Researcher: How does a binder grip a surface where opposite charges sit beside hydrophobic side chains, spread over a helix and a strand edge? The target is a recombinase family protein from Vibrio: MRYGYIVQDSDMGMQLRALDNAGYDQVFQGELSDVVSLLKSDDVLVVWRIDKLAATISGLEKALNDIHQAGASVELVFEKVNSSLGNESMLSQLIGIMKQVEKS

The starting binder is a nanobody: QVQLQESGGGLVQPGGSLRLSCAASGDVSSIEFMGWYRQSPGKQRELVATISSGGHTIHVYSVKGRFTISRENAKNAWYLQMNSLKPEDTGVYYCHAISDGGVESWGQGTQVTVSS

Folding the sequences together gives this model.
Amino acid sequence: MRYGYIVQDSDMGMQLRALDNAGYDQVFQGELSDVVSLLKSDDVLVVWRIDKLAATISGLEKALNDIHQAGASVELVFEKVNSSLGNESMLSQLIGIMKQVEKS
Amino acid sequence: QVQLQESGGGLVQPGGSLRLSCAASGDVSSIEFMGWYRQSPGKQRELVATISSGGHTIHVYSVKGRFTISRENAKNAWYLQMNSLKPEDTGVYYCHAISDGGVESWGQGTQVTVSS
């Protein structure tokens, strides 16, 4: 199942457009931990941009670990990145991308 | 600029139905998303449903299967059909629009109360 996750903020137009283009089965808003608790194996969490998933590198690491522990993955529409079930190198690639964005 | 005016709120018993209406005026051709939000007492305003200018609809998980957003192009009007209403659906419902450039417009709100 593909879950669209939105954060109520000034970027609503961009988030809604991203979900409309990427496709989803259900849309959630609010606390990320609530939607992560619903994830099952092979589910995908669809998010517009990485900053909607977490505000810090440590927060991002926790979110990705929780998603992957459920057997799910995350799709970041803006960054054009998918984390897939299965290995630690995916977490390293996503963290590396975050560090490059911070240096910009 | 877009102006929005809601109607159709009221008091209804659990399991009942209501239909909310929103009329848009002004620069209606600039609207990219038309939506409905709600705010329950003591809670933050939350998205309920949207429909894009292309006709694609989004319903949040808590209302999917019970609520349906629709539009009537000839009247520049949008509707929220609310079925199988529950007490937790009680709140103020706002019509909302996102126009080109991300500009948001809000209606004044209409009260929906679901109580036995």
């Amino acid at each position: 199942m593909r879950y669209g996750y939105i954060v109520q903020d000034s970027d609503m137009g961009m988030q809604l457009r991203a979900l409309d283009n990427a496709g989803y089965d259900q849309v959630f808003q609010g606390e990320l931990s609530d939607v992560v608790s619903l994830l099952k194996s092979d589910d995908v969490l669809v998010v517009w941009r990485i900053d909607k998933l977490a505000a810090t590198i440590s927060g991002l690491e926790k979110a990705l670990n929780d998603i992957h522990q459920a057997g799910a993955s995350v799709e970041l529409v803006f960054e054009k990145v998918n984390s897939s079930l299965g290995n630690e190198s995916m977490l390293s690639q996503l963290i590396g991308i975050m560090k490059q964005v911070e240096k910009s | 600029q877009v102006q929005l005016q809601e109607s159709g709120g009221g008091l209804v018993q659990p399991g009942g139905s209501l239909r909310l209406s929103c009329a848009a005026s002004g620069d209606v051709s600039s609207i990219e998303f038309m939506g409905w939000y709600r705010q329950s007492p003591g809670k933050q305003r939350e998205l309920v449903a949207t429909i894009s200018s292309g006709g694609h609809t989004i319903h949040v998980y808590s209302v999917k299967g019970r609520f349906t957003i629709s539009r009537e192009n000839a009247k520049n009007a949008w509707y929220l059909q609310m079925n199988s209403l529950k007490p937790e659906d009680t709140g103020v419902y706002y019509c909302h629009a996102i126009s080109d450039g991300g500009v948001e417009s809000w209606g004044q709100g209409t009260q929906v109360t679901v109580s036995s």

Modeller: It has to accommodate both kinds of chemistry. All structures and binding changes here are computed, not measured. Numbering is sequential along each chain, with no antibody scheme. Among the residues we discuss, those below 30 are the target's and the rest are the binder's.

The target helix presents Leu16, Arg17 and Asp20, which meet the binder's Phe33, Glu32 and His56, respectively. Nearby, Ile58 rests against Tyr24 and Val27.

Researcher: How does arginine in place of Ser52, in CDR2, compare with the start?

Modeller: It probably binds better. Serine only grazes the target's Asp20. Arginine forms a salt bridge with it, hydrogen-bonds to Asn21 and lies against Arg17, while Ile58 gains contact with Leu16. These gains apparently outweigh having two positive charges close together. This becomes the best design so far, and the base for further substitutions.

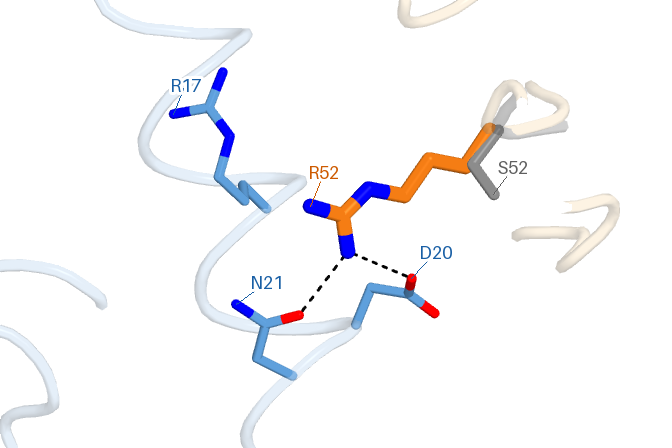
Arginine in place of Ser52 near Arg17, Asp20 and Asn21, with the old side chain gray, the new orange and target residues blue. These views use one predicted model apiece and draw its polar contacts as dashes; the description keeps to bonds found in a majority of the models.

Researcher: Is binding impaired by leucine in place of Phe33, in CDR1?

Modeller: Yes, severely, the model predicts. Phenylalanine covers the target's Leu16 and Arg17. Leucine may be too small to replace that flat ring, but no reliable pose emerges to confirm it.

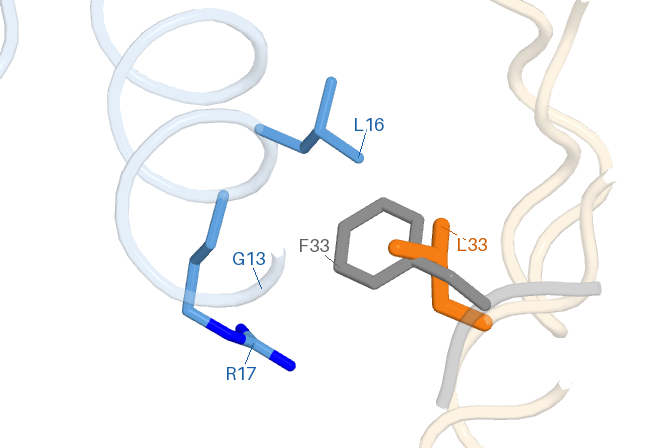
Leucine in place of Phe33, with target Gly13, Leu16 and Arg17.

Researcher: Is a variant with tyrosine in place of Arg52, histidine in place of Ile58 and asparagine in place of CDR3's Ile98 worth pursuing?

Modeller: No, predicted binding is far worse. It removes the charge facing Asp20 and makes two hydrophobic positions polar, including Ile98, which sits against the target's Met12 and Gly13. The pose is uncertain, and no single substitution can be blamed.

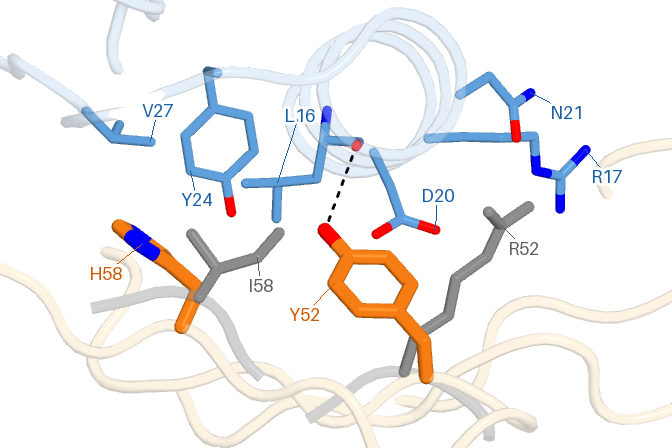
Tyrosine in place of Arg52 and histidine in place of Ile58, with target Leu16, Arg17, Asp20, Asn21, Tyr24 and Val27.

Researcher: How would tyrosine in place of Glu32, in CDR1, change engagement?

Modeller: It is predicted to weaken it greatly. The model cannot place this variant confidently, but a neutral ring cannot reproduce glutamate's salt bridge to the target's Arg17.

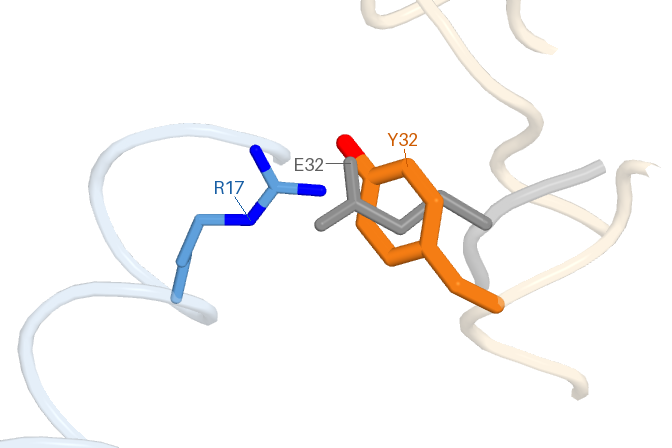
Tyrosine in place of Glu32, with target Arg17.

Researcher: Tell me if binding is compromised by lysine in place of Arg52, valine in place of Thr57 and tryptophan in place of Ile98.

Modeller: Yes, computed binding falls. Lysine keeps the Asp20 salt bridge but loses Arg17 and Asn21. Val57 lacks threonine's backbone hydrogen bond to Tyr24, and tryptophan trades Met12 for Met14 and Arg17. Their separate effects are unknown.

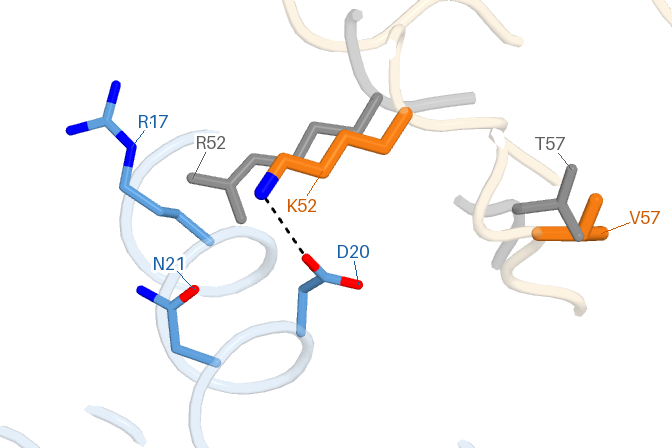
Lysine in place of Arg52 and valine in place of Thr57, with target Arg17, Asp20 and Asn21.

Researcher: Evaluate valine in place of both Thr57 and Ile58, with aspartate in place of CDR3's Glu104.

Modeller: It probably underperforms the best design so far. Here Val57 keeps the backbone bond, but the shorter Val58 no longer reaches the target's Leu16. Asp104 loses glutamate's faint contact with Asp9 and Ser10. Reduced hydrophobic burial may contribute.

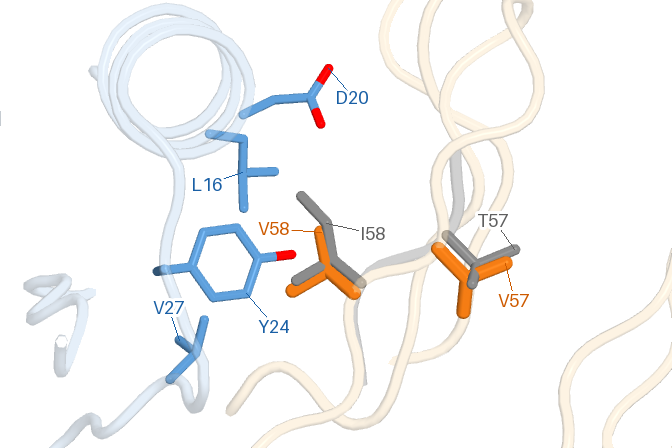
Valine in place of Ile58 and Thr57, with target Leu16, Asp20, Tyr24 and Val27.

Researcher: Does tyrosine in place of Phe33 impair binding?

Modeller: Yes, the predicted loss is large. Tyrosine stays against Leu16 and adds hydrogen bonds to Asp20 and the helix backbone, but stops packing on Arg17. Meanwhile the binder's Arg52 loses Arg17 and Asn21, and His56 loses its bond to Asp20. The hydroxyl seems to disrupt an existing polar network.

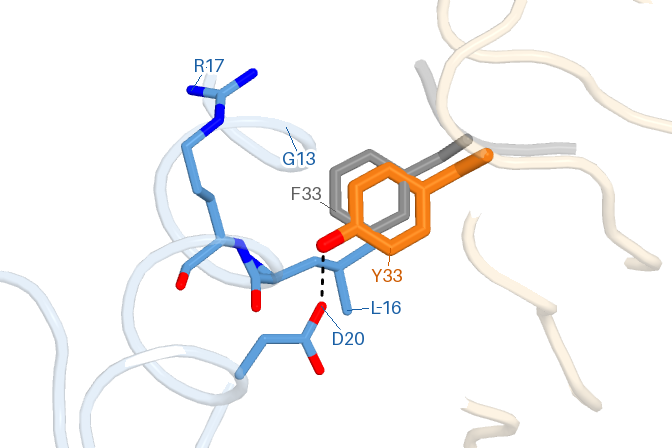
Tyrosine in place of Phe33, with target Gly13, Leu16, Arg17 and Asp20.

Researcher: Is serine in place of Ile58 worth pursuing?

Modeller: No, it is expected to bind far worse. Serine hydrogen-bonds to the target's Tyr24 but abandons Leu16 and Val27. The binder's Thr50 also leaves Leu16, and Thr57 loses its backbone bond. A small polar group probably leaves this hydrophobic patch underfilled.

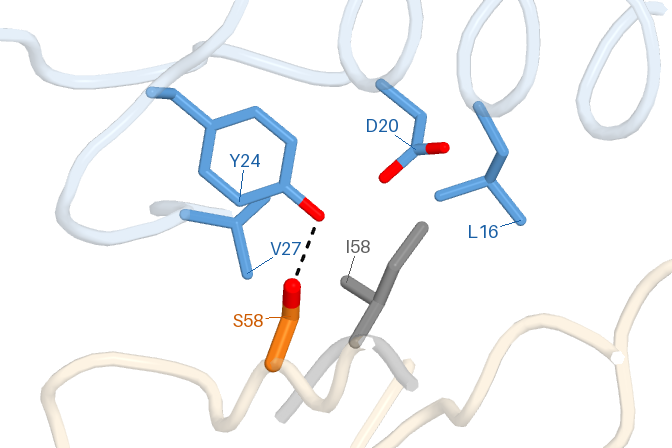
Serine in place of Ile58, with target Leu16, Asp20, Tyr24 and Val27.

Researcher: What would glutamine in place of Arg52 do to engagement?

Modeller: It weakens it in the prediction. The salt bridge to the target's Asp20 becomes a neutral hydrogen bond, and the Arg17 and Asn21 contacts disappear. Both charge and reach appear to matter.

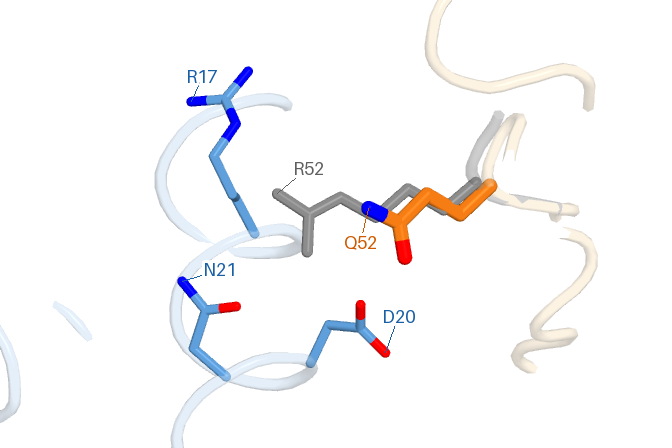
Glutamine in place of Arg52, with target Arg17, Asp20 and Asn21.

Researcher: Do tyrosine in place of Glu32, isoleucine in place of His59 and leucine in place of Ile98 compromise binding?

Modeller: Yes, modelled binding is weaker. In this combination Tyr32 settles against the target's Arg17, without a salt bridge, and Arg52 loses Arg17 and Asn21. Leu98 keeps Gly13 but not Met12, while position 59 only brushes Val27 either way. The missing charge pair is a plausible contributor.

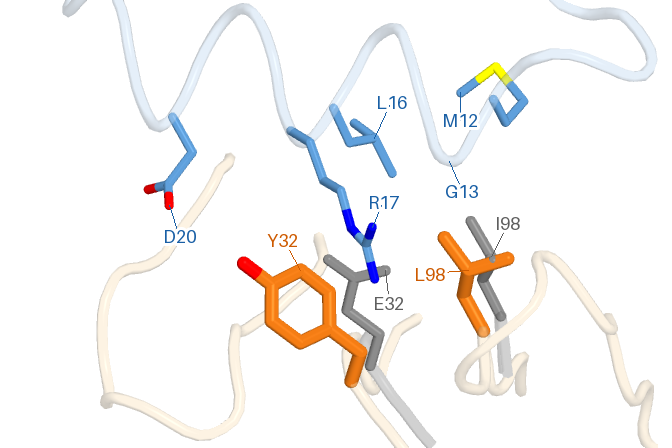
Leucine in place of Ile98 and tyrosine in place of Glu32, with target Met12, Gly13, Leu16, Arg17 and Asp20.

Researcher: Assess proline in place of Thr50, isoleucine in place of Thr57 and valine in place of Ile58.

Modeller: It probably falls far short of the best design so far. Thr50 and Ile58 normally both touch the target's Leu16, and proline could distort the binder's strand. Without a dependable pose, that remains conjecture.

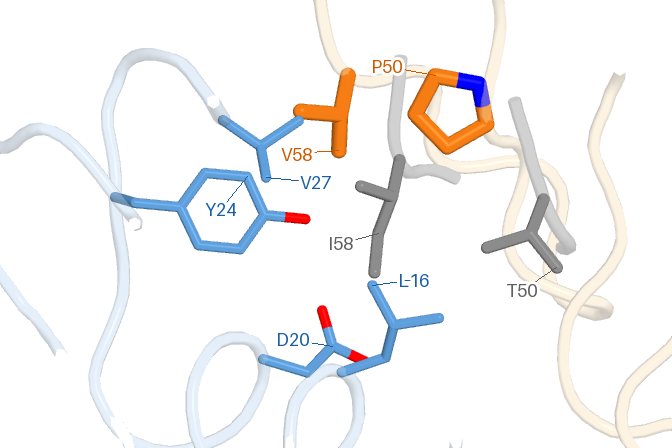
Valine in place of Ile58 and proline in place of Thr50, with target Leu16, Asp20, Tyr24 and Val27.

Researcher: Is binding impaired by proline in place of Arg52, methionine in place of Ile98 and tyrosine in place of Glu104?

Modeller: Yes, heavily, by prediction. Proline touches the target's Asp20 without pairing with its charge, and His56 loses Asp20 altogether. Met98 retains only Gly13, whose backbone gains a hydrogen bond from Tyr104. That apparently cannot offset the losses.

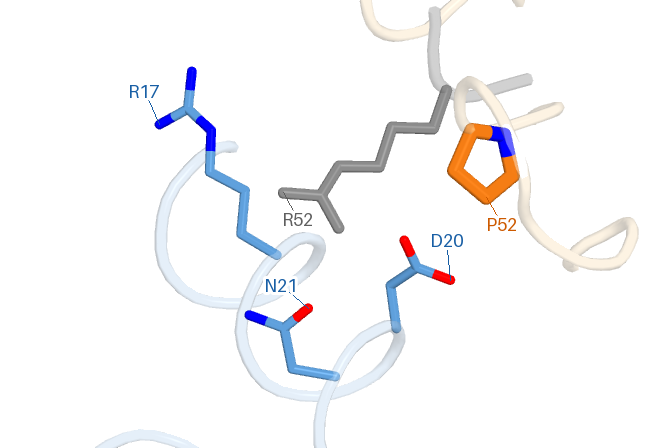
Proline in place of Arg52, with target Arg17, Asp20 and Asn21.

Researcher: Is tyrosine in place of Arg52 worth pursuing on its own?

Modeller: No, computed binding is much worse. The ring hardly meets the target's Asp20, and Ile58 loses Leu16. Bulk seems a poor replacement for a flexible, charged side chain.

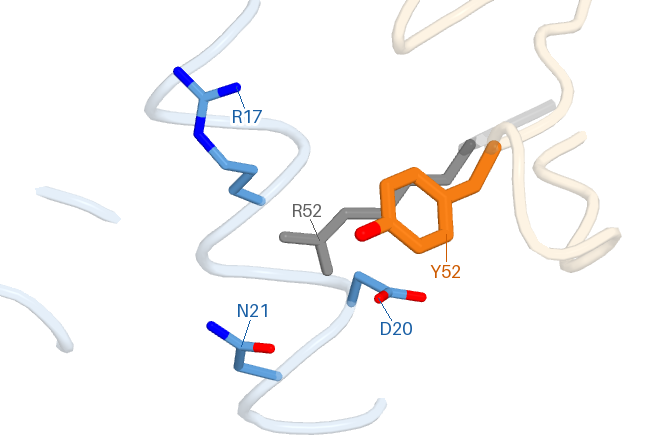
Tyrosine in place of Arg52, with target Arg17, Asp20 and Asn21.

Researcher: How would aspartate in place of Glu32 affect engagement?

Modeller: It is expected to weaken it. The salt bridge to the target's Arg17 survives, but Arg52 no longer packs against Asp20. An acid one carbon shorter may pull the neighbouring contacts out of alignment.

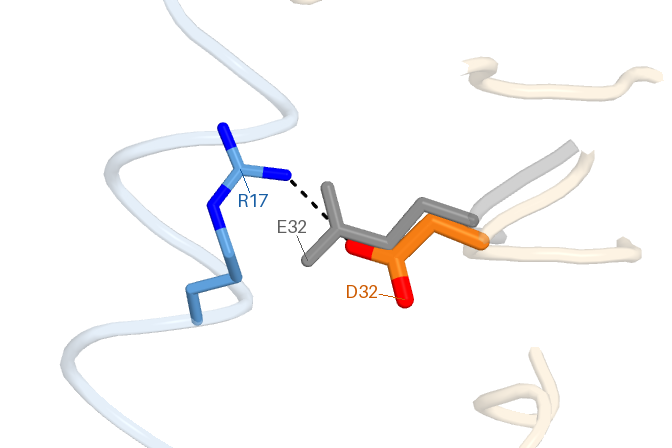
Aspartate in place of Glu32, with target Arg17.

Researcher: Tell me if glutamine in place of Glu32 compromises binding.

Modeller: Yes, predicted binding drops sharply. Glutamine hydrogen-bonds to the target's Arg17, but Arg52, His56 and Ile58 each lose some packing. Since the length is preserved, this points to the negative charge, which may also help Arg52 tolerate Arg17.

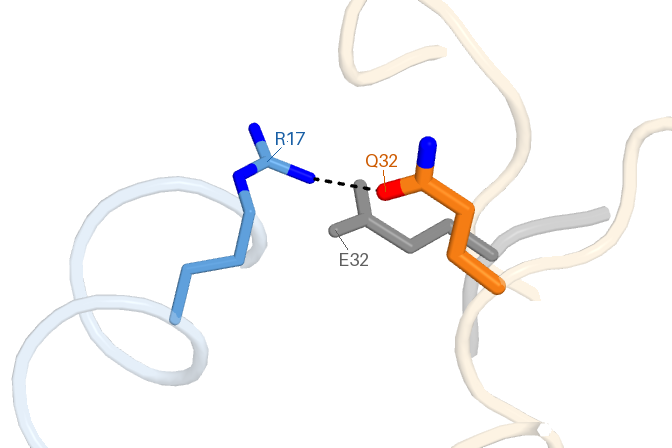
Glutamine in place of Glu32, with target Arg17.

Researcher: Evaluate isoleucine in place of Glu32.

Modeller: It probably does far worse than the best design so far. No trustworthy pose emerges, though a hydrocarbon side chain offers the target's Arg17 neither charge nor hydrogen bonds.

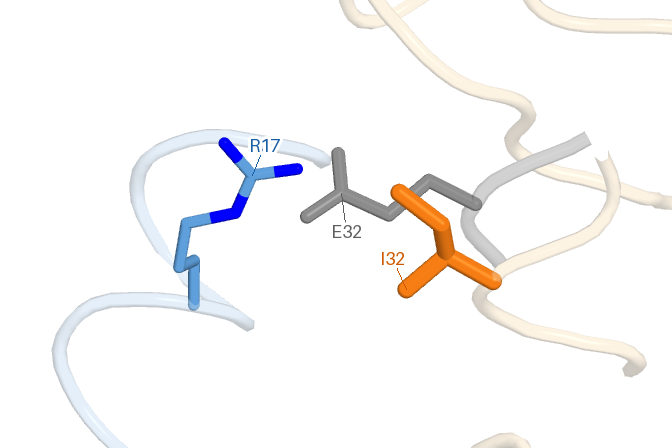
Isoleucine in place of Glu32, with target Arg17.

Researcher: Does glutamate in place of Arg52 impair binding?

Modeller: Yes, greatly, in the model. Glutamate forms a salt bridge to the target's Arg17 but puts negative charge beside Asp20, and His56 and Ile58 lose packing. With Glu32 already pairing with Arg17, position 52 seems better spent on Asp20.

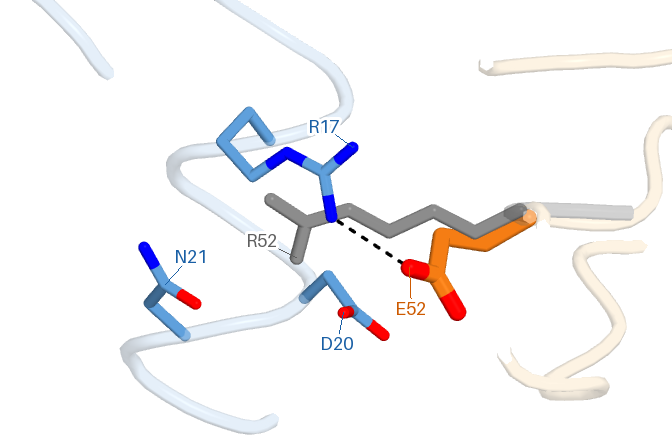
Glutamate in place of Arg52, with target Arg17, Asp20 and Asn21.

Researcher: Are methionine in place of Phe33, phenylalanine in place of Thr50 and lysine in place of Arg52 worth pursuing together?

Modeller: No, expected binding is far weaker. All three positions face the target helix, and the first two share Leu16. The pose is too uncertain to say which change hurts.

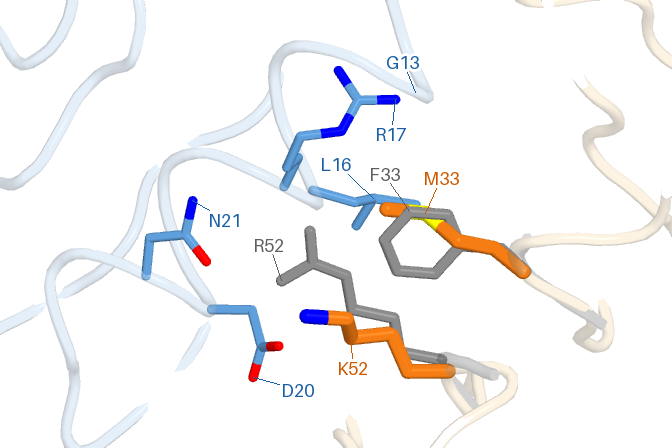
Lysine in place of Arg52 and methionine in place of Phe33, laid onto the earlier design's pose, with target Gly13, Leu16, Arg17, Asp20 and Asn21.

Researcher: How would serine in place of His56, leucine in place of Ile58 and methionine in place of Ile98 change engagement?

Modeller: They are predicted to strengthen it, so all three are kept. Serine preserves the hydrogen bond to the target's Asp20 with less bulk. Leu58 holds Tyr24 and Val27 but releases Leu16, and Met98 holds Gly13 but releases Met12. Elsewhere, Glu32 adds packing against Arg17, and the binder's Leu47 shifts from Ile6 to Met12. These contacts don't clearly explain the gain, and no substitution can be credited alone.

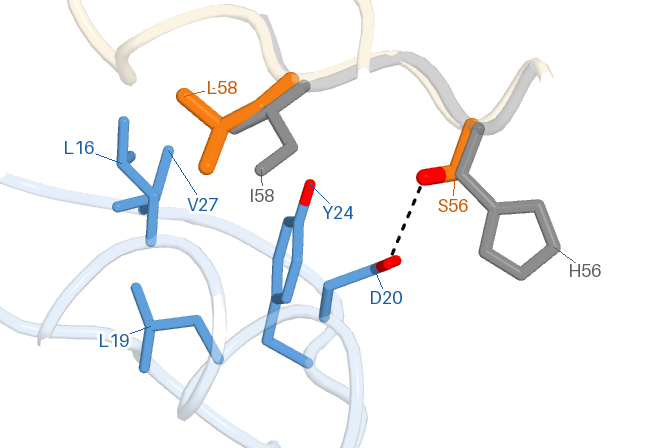
Leucine in place of Ile58 and serine in place of His56, with target Leu16, Leu19, Asp20, Tyr24 and Val27.

Researcher: Which design is best overall?

Modeller: That one, carrying Arg52, Ser56, Leu58 and Met98. It is predicted to bind far better than the start, with moderate confidence in its interface: QVQLQESGGGLVQPGGSLRLSCAASGDVSSIEFMGWYRQSPGKQRELVATIRSGGSTLHVYSVKGRFTISRENAKNAWYLQMNSLKPEDTGVYYCHAMSDGGVESWGQGTQVTVSS

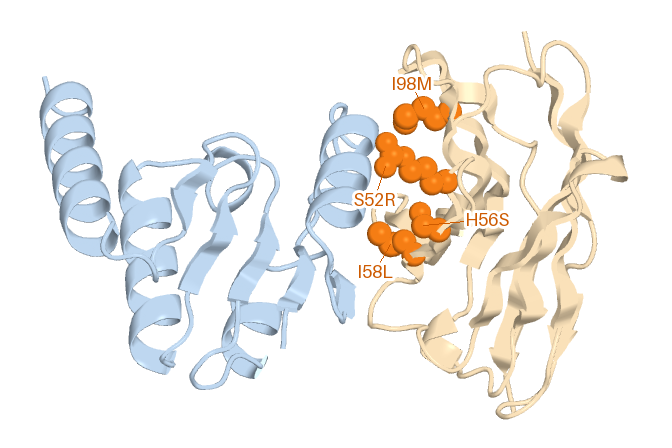
The final complex, with the target pale blue, the binder pale orange and side chains that differ from the start as orange spheres.

Researcher: What does this target want from a binder?

Modeller: The predictions favor a partner for each charge on its helix: glutamate at binder position 32 for Arg17, and arginine at 52 for Asp20 and Asn21. They favor phenylalanine at 33 over Leu16 and Arg17, a hydrogen-bonding group at 56 for Asp20, and leucine or isoleucine at 58 against Tyr24 and Val27. The framework's Leu47, Tyr61 and Lys64 add hydrogen bonds along target residues 25 to 29, though no variant tests them.

They disfavor neutralizing either charged partner, reversing the charge at 52, shortening the acid at 32, swapping Phe33 for leucine or tyrosine, and making 58 small and polar. Here a new hydrogen bond seems a poor trade when it disturbs the surrounding contacts.